# Fitting a minibinder to a Nudix hydrolase domain

This site asks a binder to cover aromatic and aliphatic side chains, many of them on β-strands, while accommodating the polar and charged groups among them. The target is a Nudix hydrolase domain-containing protein from Verrucomicrobiota, and the binder is a helical protein of 91 residues. Every structure and binding effect described here is predicted by computation, not measured.

Target sequence: MALPSTSPPPNTPKRIRPVISCLLKHKDEILILKRSKLVGSFQGYWSCISGYMEKEEDPLETAYREVLEETRMPKEEISNHLLEGPFYSEAADVVFEAHWVLMETKIKRIVLDWEHEDCQWINSKKIPMEKVVPWLPTLIEYLLAKAEDI

Starting binder: QEQDAEDPALFEEFMEALAEFRELAKKAGDDEDVKNKLIEVFVRIYKIFQKAKKNNPDLAEEFKRELRKLLKENKGVFDEDFLFFMAMALQ

Co-folded model of the target and the binder:
Amino acid sequence: MALPSTSPPPNTPKRIRPVISCLLKHKDEILILKRSKLVGSFQGYWSCISGYMEKEEDPLETAYREVLEETRMPKEEISNHLLEGPFYSEAADVVFEAHWVLMETKIKRIVLDWEHEDCQWINSKKIPMEKVVPWLPTLIEYLLAKAEDI
Amino acid sequence: QEQDAEDPALFEEFMEALAEFRELAKKAGDDEDVKNKLIEVFVRIYKIFQKAKKNNPDLAEEFKRELRKLLKENKGVFDEDFLFFMAMALQ
Repeated sequence: MALPSTSPPPNTPKRIRPVISCLLKHKDEILILKRSKLVGSFQGYWSCISGYMEKEEDPLETAYREVLEETRMPKEEISNHLLEGPFYSEAADVVFEAHWVLMETKIKRIVLDWEHEDCQWINSKKIPMEKVVPWLPTLIEYLLAKAEDI
Repeated sequence: QEQDAEDPALFEEFMEALAEFRELAKKAGDDEDVKNKLIEVFVRIYKIFQKAKKNNPDLAEEFKRELRKLLKENKGVFDEDFLFFMAMALQ
């Protein structure tokens, strides 16, 4: 089957959207957050901290900002980080530039903002089987494996 | 052997879910309940895709291409957060 994408119009360059996904880890537990009814998509699904990078912002700056906004955890409570990516994937006419971040935390106290209605510190082997954003198990497995290499 | 026994069932299951998605997408407009159902159907399609990925890489690539085509054909239905989550799922 010949796809239209093999002959794209010359004036439609694909838009690149840089984005971070951040997994918080405290000892052997990771933080998952349940998306609220106020978010645009995947309401009620378990996910992780995420957000779009601002122009010229680096991924760690975005991650610290989103972590503070979504959990109120300040940067000084983060003891270590791992940055992976970028990974590129396309949907429709948008190319997402994904940066995956693992952050080790000194504390477990979370205060949610409007984007999430619940959160839970879990063992990485007990990810919920229902209403989990599809890529979350892959992100968790990848980042934890990479952390063991260090 | 798992591959030989499951391929026709996976293909049929995928095509049925794809057809359901297309019908819901026609109705989506501004209806949040329909959009939530679309997400549920897409999650089901993703699980079928993951089974194919494990067992039959060529079939999985065909499924991936169909899913990307579906998202492009219906881009007005989905916001950018949905597209991000799907792009990551199809990686």

Binder helix 4 supplies most of the starting contacts, supported by helices 2 and 3. Each round applies its edits to the best design so far.

## Round 1: A87V

Binder A87, in helix 4, lies against target S89, E90, A91 and F96, and its backbone hydrogen-bonds to S89. With valine, the design is predicted to bind worse. The hydrogen bond and E90 contact disappear, and binder L83 leaves target A92, suggesting that the branched side chain pushes the helix off the strand.

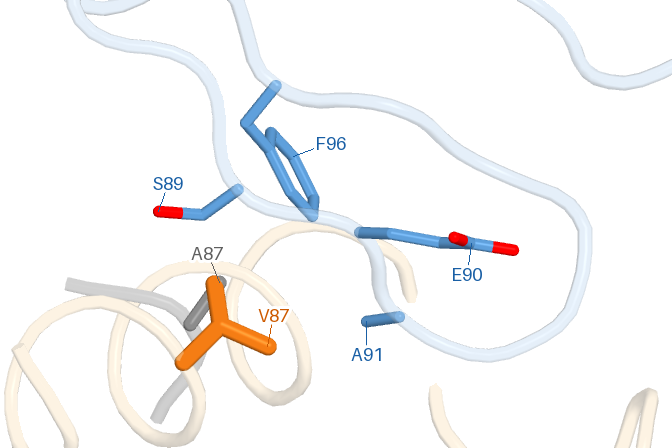
A87V beside target S89, E90, A91 and F96, with the old side chain gray, the new one orange and target residues blue. Throughout, dashed lines are the polar contacts of just the one model drawn; the text counts only contacts that most of the models share.

## Round 2: A89G

This edit removes the methyl group of binder A89, which meets target P134 from helix 4. Predicted binding stays about the same, and alanine is retained. Glycine only grazes target W135. Binder M88 loses target W100, but new contacts from binder F82 to target S41 and binder F84 to target W135 may compensate.

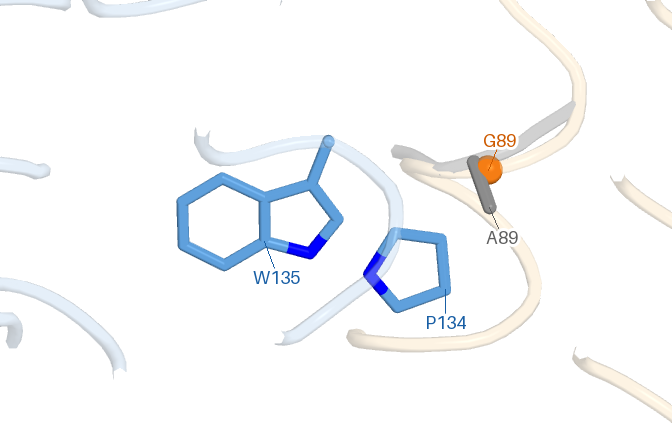
A89G with target P134 and W135.

## Round 3: F82L, M86E and A87E

In helix 4, binder F82 touches target S41, M86 has no lasting partner, and A87 rests on the target's S89–A91 stretch. The variant is predicted to bind far worse and cannot be placed reliably on the target. Burying a carboxylate at position 87 could be costly, though the three effects cannot be separated.

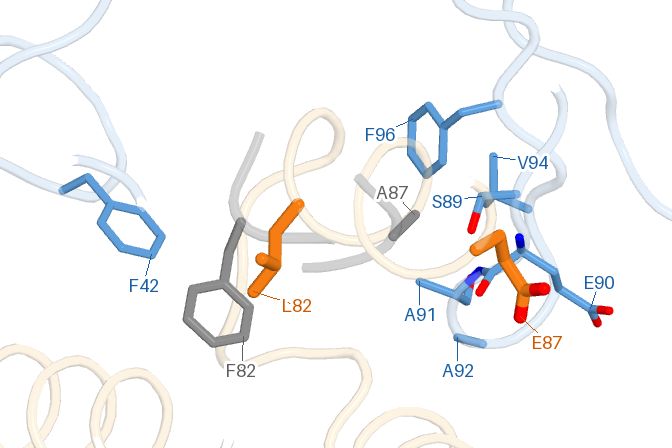
A87E and F82L, overlaid on the earlier design's pose, with target F42, S89, E90, A91 and F96.

## Round 4: A87L

Leucine replaces binder A87, next to target S89 and F96. This design is predicted to bind far worse, and its position on the target is uncertain. As with valine, added hydrophobic bulk seems to find no room.

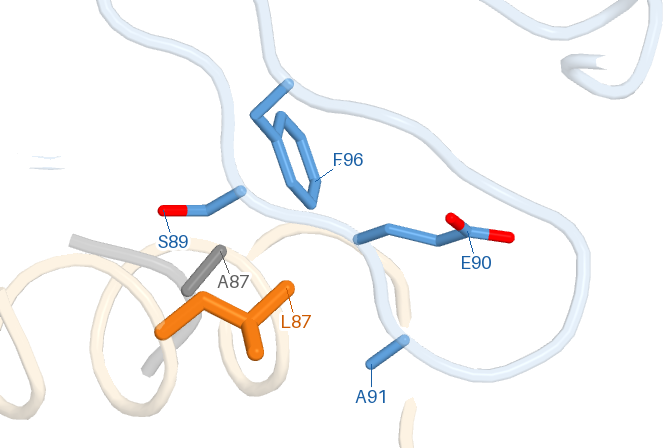
A87L with target S89, E90, A91 and F96.

## Round 5: V43T, K69W and F82H

Binder V43 in helix 2 contacts target Y45, K69 in helix 3 has no consistent contact, and F82 in helix 4 meets target S41. Together the edits give a design predicted to bind worse, with no dependable model of the complex. Making two contact residues more polar may contribute, but no single edit can be blamed.

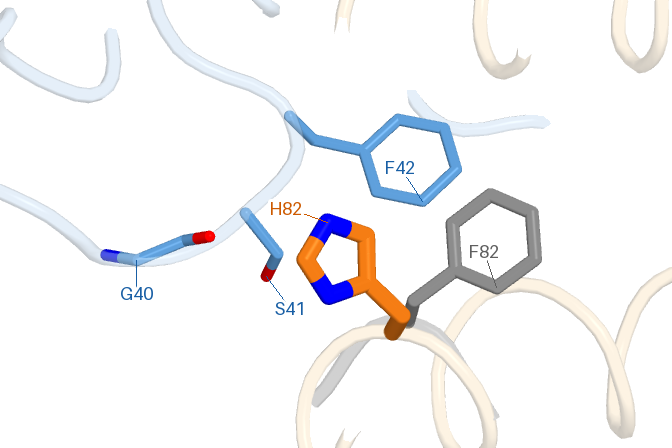
F82H with target G40, S41 and F42.

## Round 6: A87M

Flexible, unbranched methionine takes the place of binder A87 against target S89–A91 and F96. The prediction is far worse binding, without a clear bound arrangement. Valine, leucine and methionine differ in shape yet all do harm, so size is the likely limit.

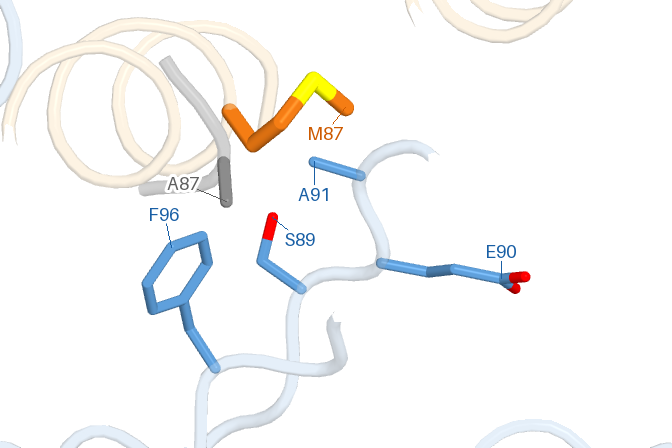
A87M with target S89, E90, A91 and F96.

## Round 7: F85K, M86I and A89L

Along helix 4, binder F85 lies against target R35, F42 and W135, M86 has no regular partner, and A89 touches target P134. The combination is predicted to bind worse, and its contacts are unresolved. Lysine might repel R35, or leucine might crowd P134, but neither edit is tested alone.

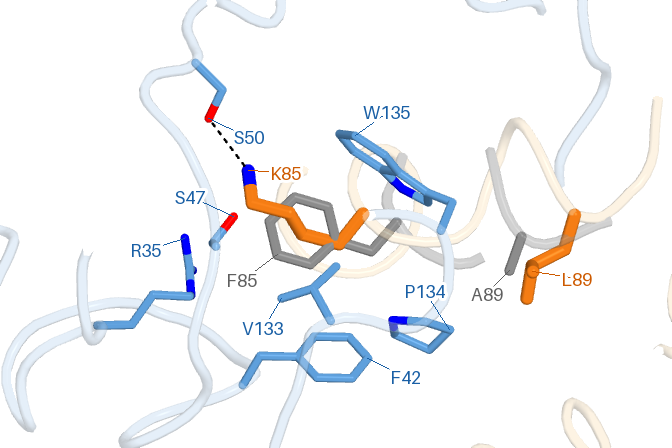
F85K and A89L with target R35, F42, P134 and W135.

## Round 8: K72R

Binder K72, in helix 3, forms a salt bridge with target D93. The arginine variant is predicted to bind about as well. It trades the bridge for contact with target A92, which suggests that this ion pair is dispensable. The starting binder remains the best design so far.

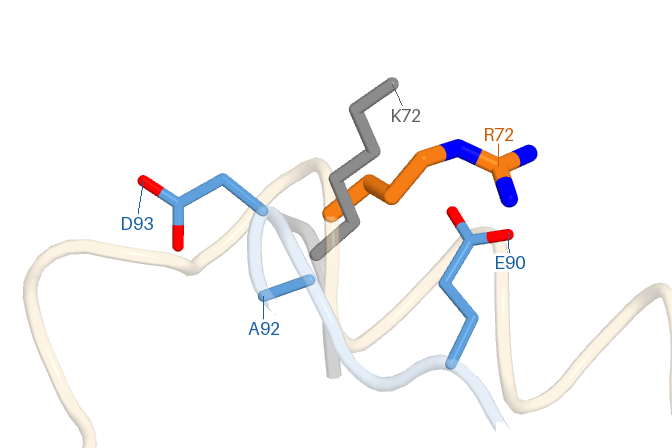
K72R with target E90, A92 and D93.

## Round 9: F85Q

An amide replaces the ring of binder F85, which sits among target R35, F42 and W135. The design is predicted to bind far better and becomes the best design so far.

Q85 keeps the contact with target F42 and hydrogen-bonds to W135. Nearby, binder D81 gives up its hydrogen bond to target Y52 for a salt bridge with R35 and contact with G40. In helix 2, the binder's own F42 reaches target P134, while binder I39 loses target S41. A slimmer, neutral polar side chain probably suits this partly polar spot, bonding to the tryptophan while leaving the arginine free to pair with D81.

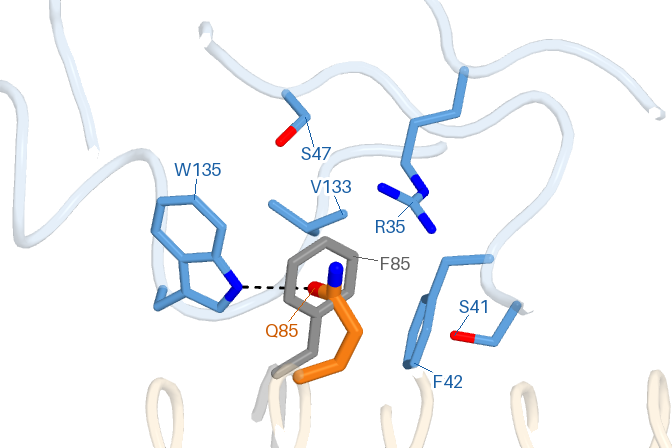
F85Q with target R35, S41, F42 and W135.

## Round 10: Y46H, N56D and K72Q

Binder Y46, in helix 2, rests on target P134 and hydrogen-bonds to its backbone, while the binder's loop residue N56 makes no persistent contact. Binder K72 now touches target A92 and lies near the like charge of target K14. With all three edits, the design is predicted to bind better, and they are carried forward.

H46 still touches P134 without the hydrogen bond, and D56 gains no partner. Q72 keeps A92 and hydrogen-bonds to target D93, although binder K75 loses its packing there. Relief of charge repulsion is a plausible reason, but the gain belongs to the set.

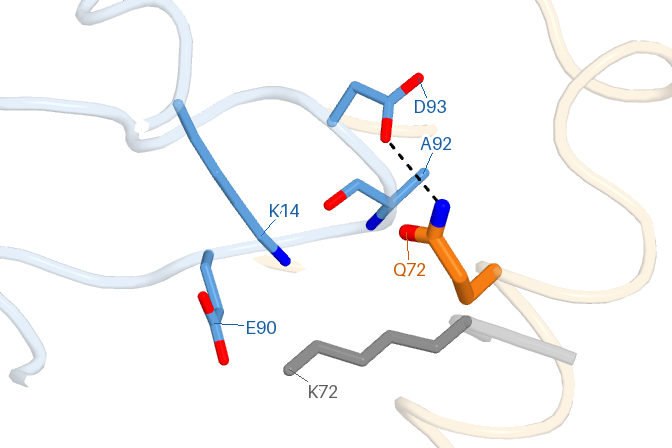
K72Q with target K14, E90, A92 and D93.

## Round 11: E32Q

This edit neutralizes binder E32, a helix 2 residue with no stable target contact. Predicted binding is essentially unchanged, so the edit is dropped. Q32 just brushes target Q43, probably too lightly to matter.

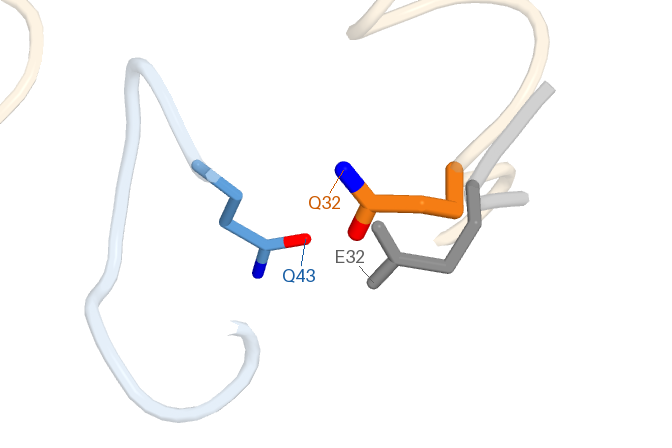
E32Q with target Q43.

## Round 12: L71I

Binder L71, which contacts target A91 from helix 3, becomes its β-branched isomer. The result is predicted to bind better and is now the best design so far. I71 only skims target A91 and A92. Binder I39 regains target S41 and binder A87 picks up target E90, while binder M88 loses target W100. The helices may settle differently, but the contacts at position 71 do not explain the gain.

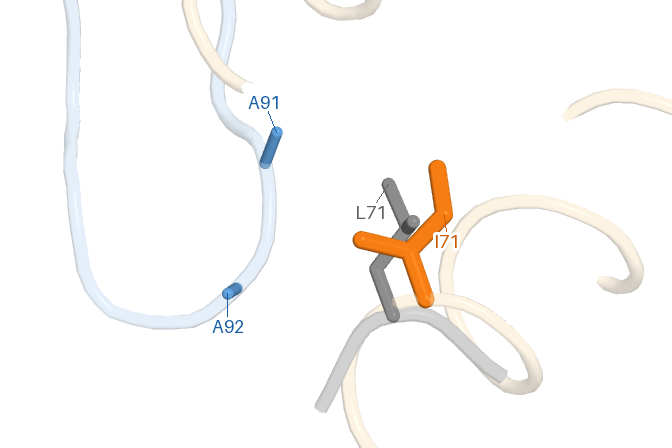
L71I with target A91 and A92.

## Round 13: E32Q

Binder E32, still without a steady partner, is changed to glutamine in the design carrying I71. The variant is predicted to bind no better or worse and is not kept. Its faint contact with target Q43 again appears peripheral.

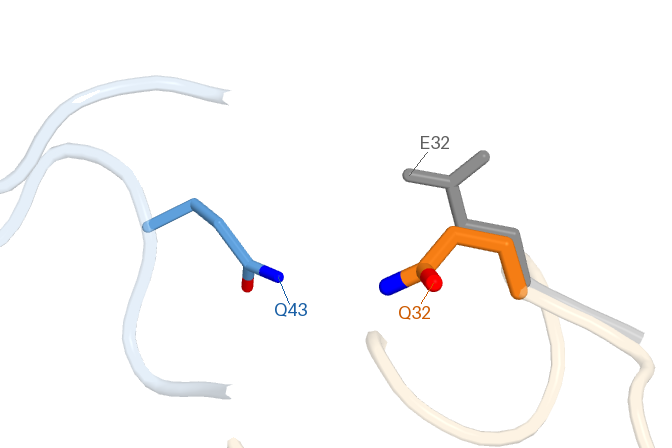
E32Q beside target Q43.

## Round 14: A89S

Serine adds a hydroxyl to binder A89, which lies on target P134. Binding is predicted to be much the same, and alanine stays. The serine makes only glancing contact with target P134 and W135. Taken with glycine, this suggests that small residues are interchangeable here.

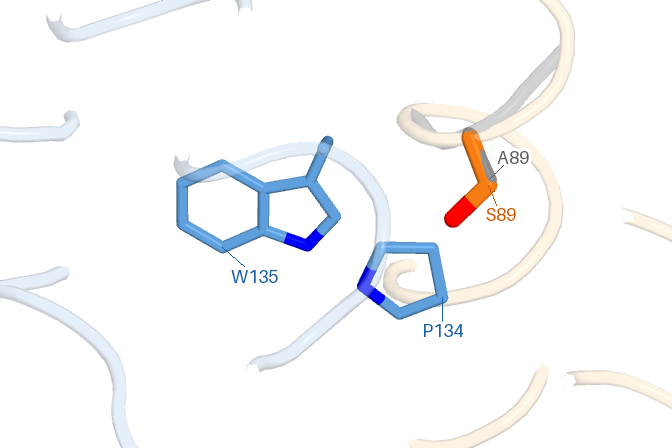
A89S with target P134 and W135.

## Round 15: I39K

Binder I39, in helix 2, nestles against target S41, F42 and Y45. With lysine, the design is predicted to bind worse, so isoleucine remains. K39 keeps the first two contacts and hydrogen-bonds to target Q43, but loses Y45. The new bond apparently cannot repay the lost hydrophobic packing.

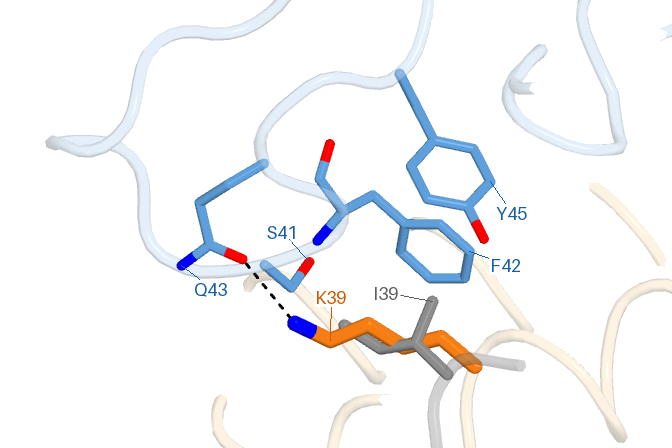
I39K with target S41, F42, Q43 and Y45.

## The design with Y46H, N56D, L71I, K72Q and F85Q

The best design overall comes from round 12 and is predicted to bind far better than the start.

Final binder: QEQDAEDPALFEEFMEALAEFRELAKKAGDDEDVKNKLIEVFVRIHKIFQKAKKNDPDLAEEFKRELRKLIQENKGVFDEDFLFQMAMALQ

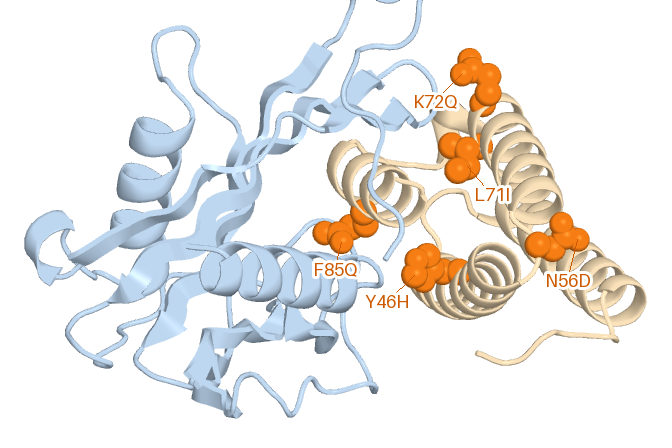
The final complex, with the target pale blue, the binder pale orange and side chains that differ from the start as orange spheres.

## What this target wants from a binder

The predictions favor an interface built on binder helix 4, with alanine at position 87 close against target S89 and F96. Around it, hydrophobic binder residues L83, F84 and M88 cover target V19, F96, A98 and W135, while acidic binder residues E80 and D81 pair with target R17 and R35. Those five were never edited, so their roles rest on modelled contacts alone. The clearest predicted gain comes from glutamine at position 85, hydrogen-bonded to target W135.

On the flanks, the models favor hydrophobic binder residues I39 and V43 against target Y45, and isoleucine at 71. Neutral Q72 beside target D93 is favored as part of a set with H46 and D56. Binder position 89 accepts glycine, alanine or serine. The predictions argue against lysine at 39 and, above all, against enlarging the side chain at 87.